# Substitutions at the interface between a nanobody and FliS

The starting design was a 121-residue nanobody (VHH), modelled against a mostly helical surface of the flagellar secretion chaperone FliS from Actinomycetota. All structures and binding effects described here were predicted by computation, and none was measured in the laboratory.

FliS sequence: MSSYAAPRAARDAYRDNAVLTASPAGLVVMLYDGIGRFLRQAAAAMEDGDRATASARMQRAEAIISELQVTLDHERGGEISGRLAEIYGFWRRHLDAARVEQDPTKLRHVISQAAELRGAFAAISG

Starting nanobody: QVQLVESGGGLVQAGGSLRLSCAASGFDVSKYANWWYRQAPGKEREWVAAITPIGGLIWYADSVKGRFTISRDNAKNTVYLQMNSLKPEDTAVYYCNVAQLIKLLRFKNYWGQGTQVTVSA

Residues are numbered sequentially along each chain, without an antibody numbering scheme. Nanobody W35 and Y37 formed hydrogen bonds to the backbone of FliS T21 and A22, respectively, with the nanobody's W47 and W59 packed nearby. CDR2 gathered around FliS E67, bonding to it through the T52 side chain and the backbone of I54, G55 and G56. CDR3 reached FliS P24, A25, R76, I80 and F121. This design was the first reference, meaning the best design so far, from which each variant was made and against which it was judged.

## L104V

In CDR3, L104 only grazed FliS I80. Changing it to valine greatly decreased predicted affinity, and the variant could not be placed reliably on the target. So slight a contact did not explain the loss, although a β-branched residue may have altered the loop's shape.

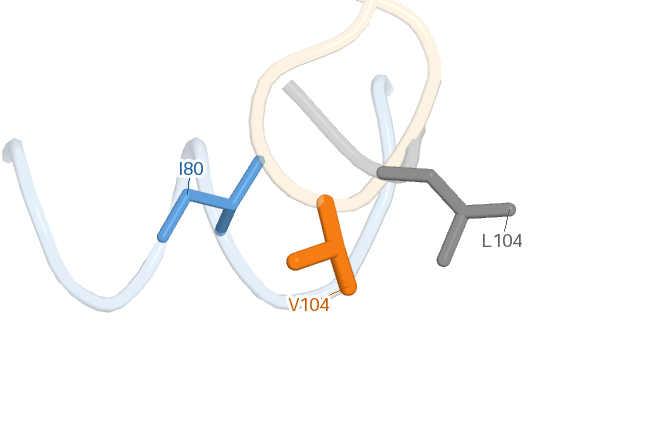
L104V beside FliS I80, with the old side chain in gray, the new one in orange and the target in blue. Each close-up shows one of several predicted models, with close polar atoms joined by dashes; the text counts only contacts that most of the models share.

## T52N+K103N+F107I

Nanobody T52 had bonded to FliS E67, K103 had no stable partner, and F107 had rested on FliS P24, A25 and F121. The variant scored far below the reference and gave no dependable pose. Disturbing CDR2 and CDR3 together was a plausible cause, but the individual effects could not be separated.

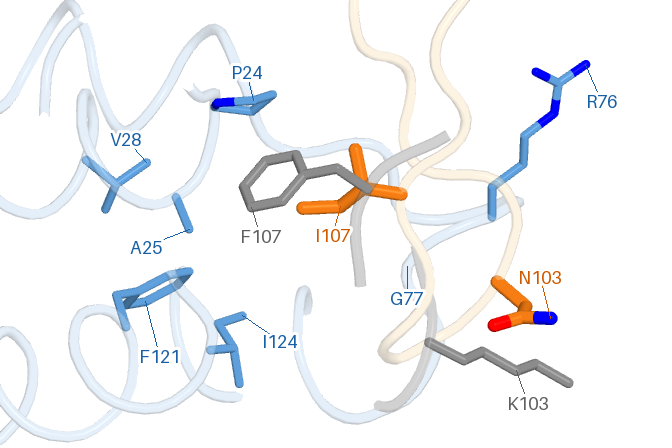
F107I and K103N, superimposed on the earlier pose, with FliS P24, A25, R76 and F121.

## Y110D

Aspartate replaced CDR3 residue Y110, which had brushed FliS R76. Predicted affinity was essentially unchanged, and the substitution was not kept. D110 made no persistent contact, and the pose shifted: nanobody L101 met FliS P24, L27 and V28, while nanobody L105 and F107 left FliS F121. These gains and losses may have cancelled.

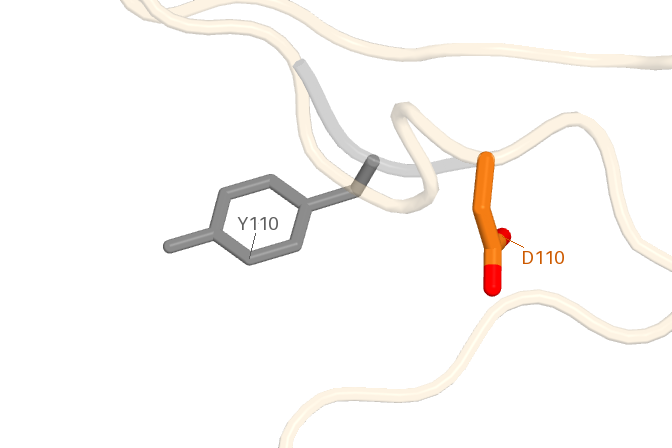
Y110D, with the old nanobody superimposed on the new pose and no target residue near enough to draw.

## P53V+L105F+F107H

Nanobody P53 had lain against FliS V70 and T71, while the CDR3 pair L105 and F107 had covered FliS P24, A25, I80 and F121. Predicted affinity decreased sharply, and no reliable binding mode emerged. The loss of proline's rigidity or a poorer hydrophobic fit in CDR3 could have contributed.

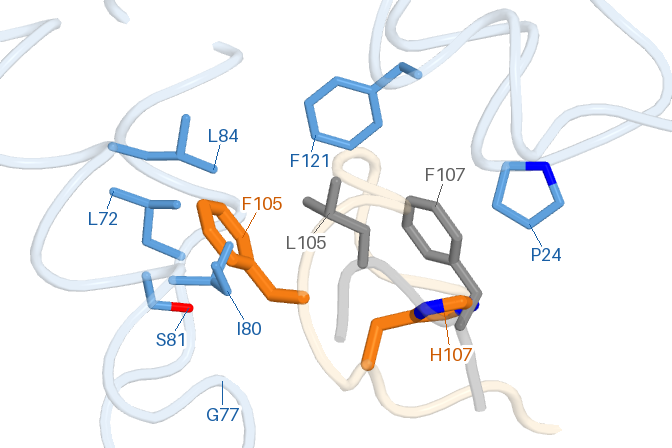
L105F and F107H, overlaid on the earlier pose, with FliS P24, I80, L84 and F121.

## A99S

This substitution added a hydroxyl to CDR3 residue A99, which had sat against FliS P24. The variant scored far below the reference, and its placement was uncertain. The site probably had little room for a larger group, or no partner for a polar one.

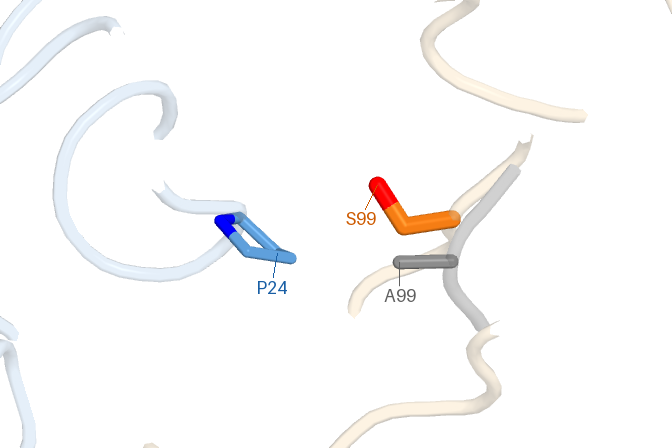
A99S, overlaid on the earlier pose, beside FliS P24.

## L57F

In CDR2, L57 had contacted FliS L31. With phenylalanine there, predicted affinity increased, and the variant became the reference. F57 lay against FliS R60, A63, I64 and E67. Nanobody T52 took up the contact with FliS L31, and nanobody Q100 added packing against FliS R76. The broad ring probably covered successive turns of the target helix better than leucine could.

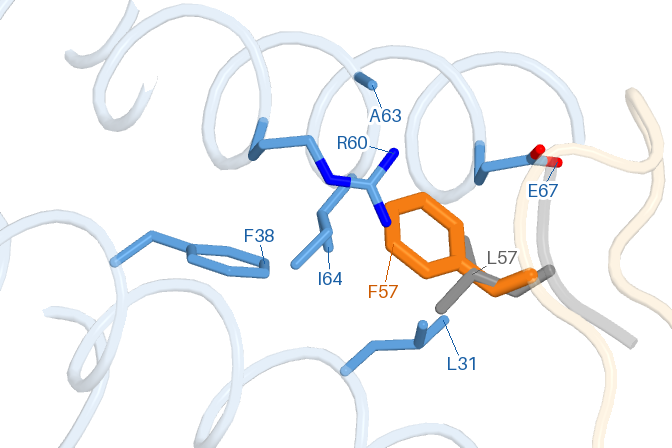
L57F among FliS L31, F38, R60, A63, I64 and E67.

## T52P+L104T

Nanobody T52 now touched FliS L31 as well as bonding to E67, whereas nanobody L104 still only skimmed FliS I80. The variant scored far below the reference, with no trustworthy pose. Proline removed a hydrogen-bonding hydroxyl and threonine again introduced β-branching at position 104, so either might have been harmful.

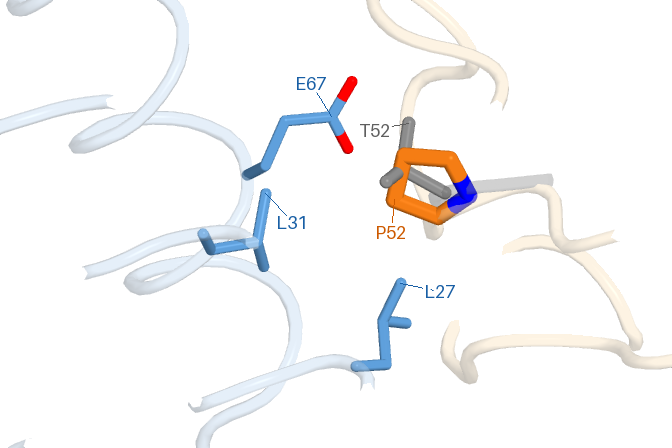
T52P with FliS L27, L31 and E67.

## F57L+F107S

Two nanobody rings were replaced: F57, which spanned FliS R60, A63, I64 and E67, and F107, which met FliS P24, A25, F121 and I124. Predicted affinity decreased. In a shifted pose, L57 returned to FliS L31 and nanobody S107 found no lasting partner. Reversing L57F probably accounted for at least part of the decline.

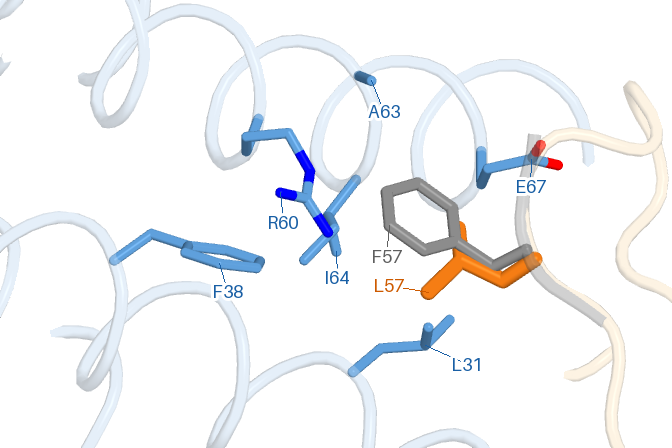
F57L with FliS L31, R60, A63, I64 and E67.

## S30D+L101P+F107M

Nanobody S30 had lightly touched FliS V70, and nanobody L101 had skirted a patch including FliS R76, S81 and L84. F107 had occupied its hydrophobic site at FliS P24 and F121. The combination scored far below the reference. D30 had no stable contact, while P101 and M107 met FliS E75 and P24, respectively. The pose moved, and nanobody W35 and Y37 lost their hydrogen bonds to the target backbone, which may explain the size of the decrease.

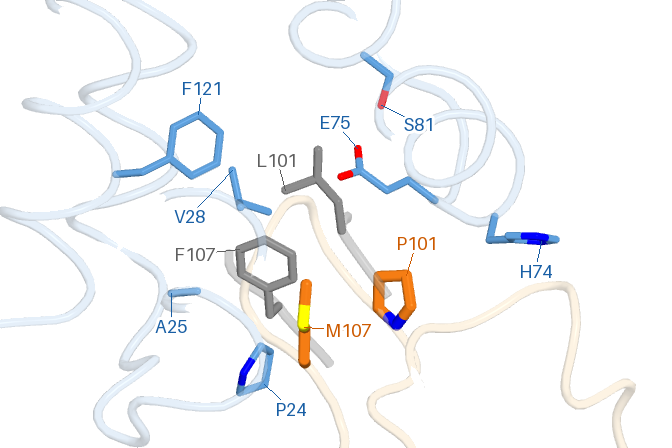
F107M and L101P with FliS P24, A25, E75 and F121.

## S30P+F57Y+K103Y

Nanobody S30 had grazed FliS V70, the F57 ring had covered the helix around FliS I64, and nanobody K103 had shared a backbone hydrogen bond with FliS R76. A large decrease in predicted affinity followed. Y57 bonded to the backbone of FliS R60 and kept packing against I64 and E67, but not R60 or A63. Nanobody P30 had no steady partner, and Y103 only brushed FliS R76 and G77. The new hydrogen bond apparently did not offset the other changes.

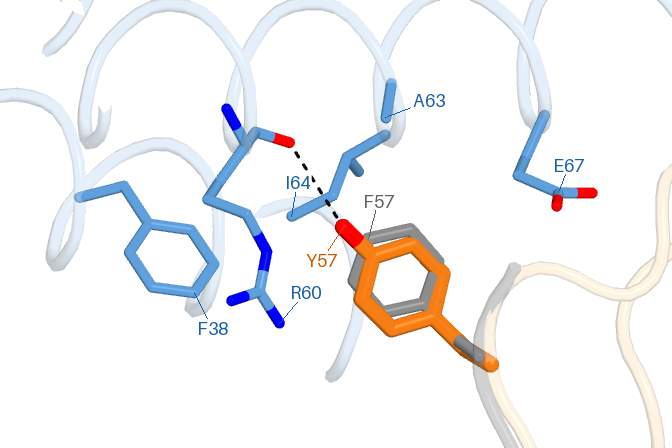
F57Y among FliS F38, R60, A63, I64 and E67.

## S30I+G55I+Y110K

Nanobody S30 and Y110 had made marginal contacts with FliS V70 and R76, respectively, and the backbone of nanobody G55 had bonded to FliS E67. The variant scored far below the reference and lacked a well-defined pose. Isoleucine cannot readily adopt many of glycine's conformations and may have distorted the CDR2 turn, though it was not tested alone.

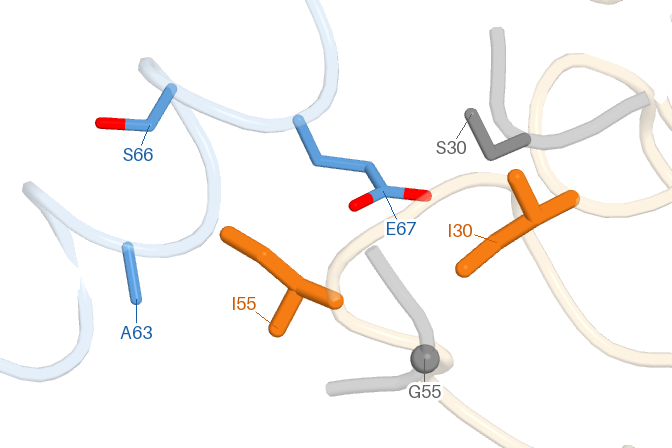
G55I and S30I with FliS A63, S66 and E67.

## Q100R+I102F+L104F

In CDR3, Q100 had bonded to FliS D73 and R76, I102 had leaned on FliS R76, and L104 had scarcely reached FliS I80. The variant scored above the reference and replaced it. As the pose shifted, R100 bonded to the backbone of FliS T71 and L72, F104 settled against FliS I80, and F102 just touched FliS D73. The longer arginine and larger rings may together have outweighed several losses, including the backbone bond from nanobody K103 to FliS R76.

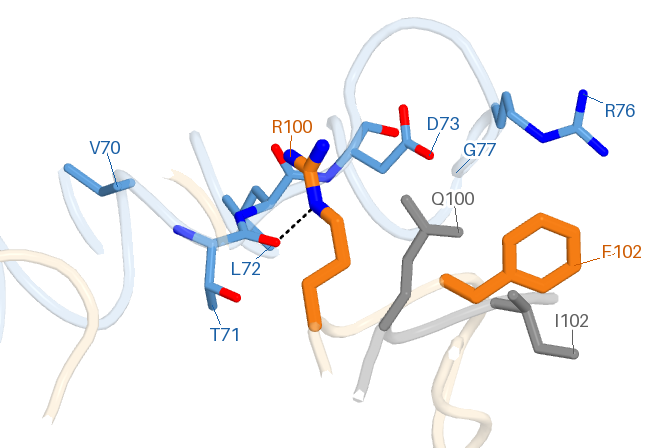
Q100R and I102F with FliS T71, L72, D73 and R76.

## G56P+A99V+R100H

The backbone of nanobody G56 had bonded to FliS E67. In CDR3, A99 had abutted FliS P24, and R100 had bonded to the backbone of FliS T71 and L72. Predicted affinity decreased greatly, leaving no reliable complex to inspect. Each change offered a possible cause: proline lacks a backbone NH, valine is bulkier than alanine, and histidine has less reach than arginine.

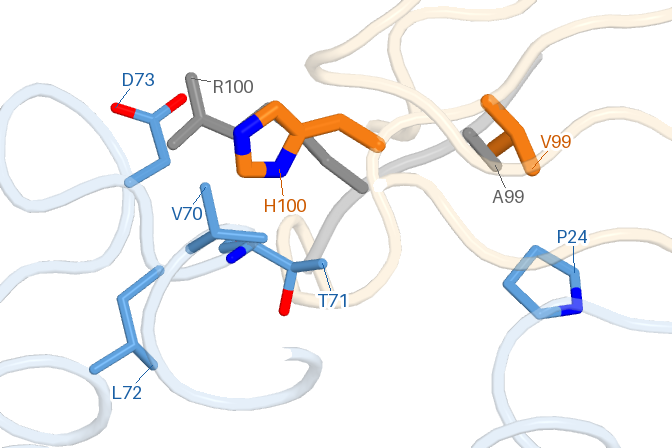
R100H and A99V with FliS P24, T71, L72 and D73.

## R100I+L105P

Nanobody R100 had engaged FliS T71, L72 and D73, and nanobody L105 had rested on FliS A120, F121 and I124. This pair scored below the reference. In the altered pose, P105 kept the same partners, whereas I100 lay against FliS R76 without arginine's hydrogen bonds. Their loss was a likely contributor, although proline may also have strained the loop.

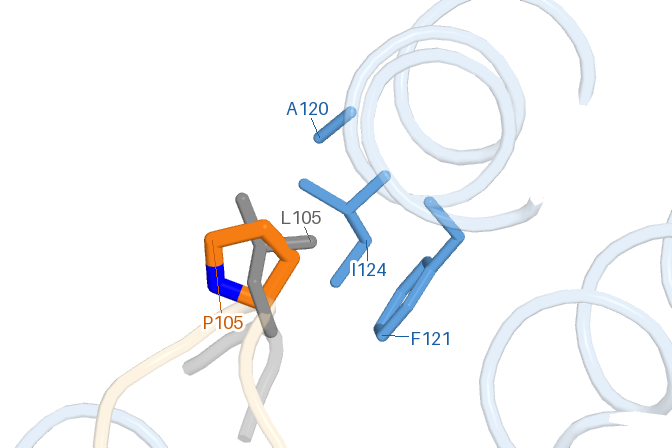
L105P with FliS A120, F121 and I124.

## I54L+K108S

Nanobody I54 had packed against FliS S66, E67 and V70, with a backbone bond to E67, while nanobody K108 had no persistent contact. Predicted affinity increased, and both substitutions entered the reference. L54 retained isoleucine's contacts and S108 made none, so the local contacts did not explain the gain. It may have arisen indirectly, since nanobody R100 gained a salt bridge to FliS E75, and nanobody K31 and L105 reached FliS D73 and T71, respectively.

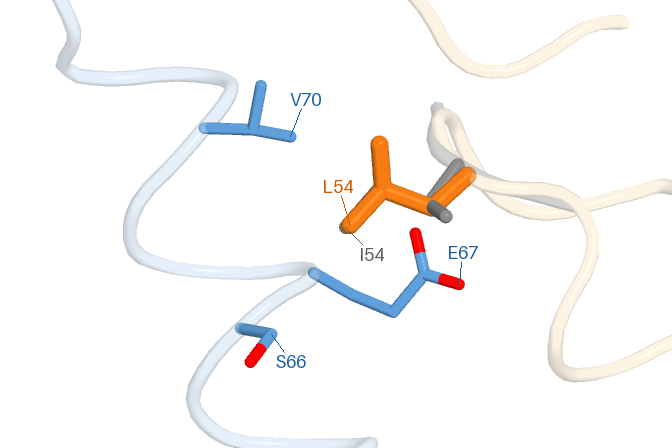
I54L with FliS S66, E67 and V70.

## L54E+R106S

Nanobody L54 had covered FliS S66, E67 and V70, and nanobody R106 had made glancing contact with FliS E75. The variant scored below the reference. E54 kept its neighbours and bonded to FliS S66, while nanobody S106 bonded to FliS D73. However, the new carboxylate lay close to the like charge of FliS E67, and nanobody R100 lost its salt bridge. These costs probably outweighed the added bonds.

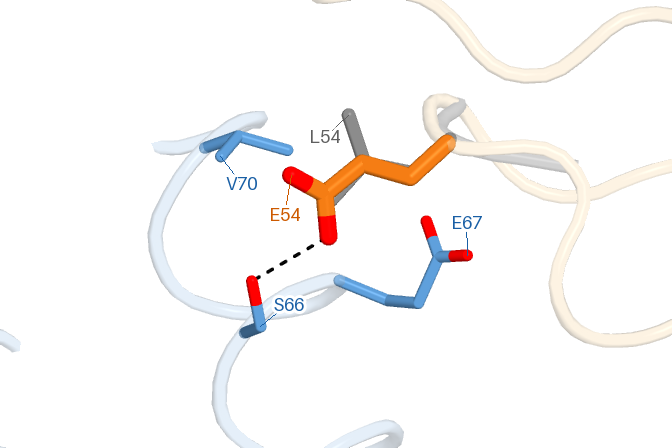
L54E beside FliS S66, E67 and V70.

## The final design: I54L+L57F+Q100R+I102F+L104F+K108S

The best design carried these six substitutions and scored far above the starting nanobody, with a confidently predicted interface.

Final nanobody: QVQLVESGGGLVQAGGSLRLSCAASGFDVSKYANWWYRQAPGKEREWVAAITPLGGFIWYADSVKGRFTISRDNAKNTVYLQMNSLKPEDTAVYYCNVARLFKFLRFSNYWGQGTQVTVSA

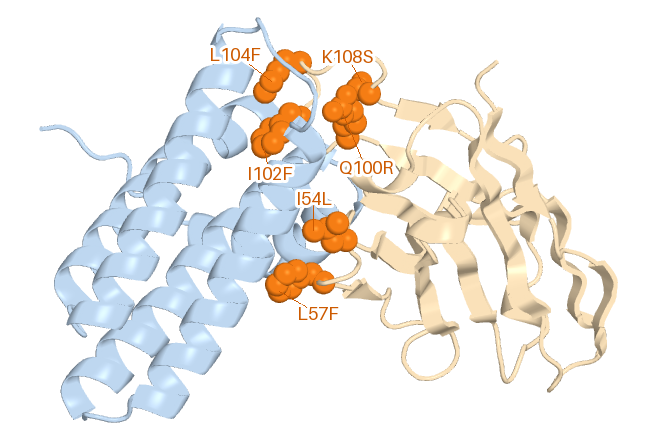
The final complex, with FliS in pale blue, the nanobody in pale orange and the substituted side chains as orange spheres.

The predictions favored keeping the aromatic nanobody residues W35, Y37, W47 and W59 around FliS T21 and A22, where they supplied packing and hydrogen bonds to the target backbone. In CDR2, they favored T52 and a turn containing G55 and G56, whose backbone bonded to FliS E67. Hydrophobic side chains flanked this turn, with leucine at position 54 against FliS V70 and phenylalanine at 57 across FliS R60, A63 and I64. Only L57F was shown to help on its own.

In CDR3, the preferred combination was a small alanine at 99, a long, positively charged arginine at 100 reaching the target backbone and FliS E75, and large hydrophobic residues at 101, 102, 104 and 105. In the final model, F102 nestled among FliS V28, L68, T71, L72, L84 and F121, while nanobody F104 covered FliS L72, I80, S81 and L84, although this loop's contacts had varied between models.

The predictions argued most directly against serine at nanobody position 99 and valine at 104. Less certainly, because these changes came in combinations, they disfavored proline at 52 or 56, a bulky residue at 55, tyrosine at 57, loss of the arginine at 100, and a negative charge beside FliS E67.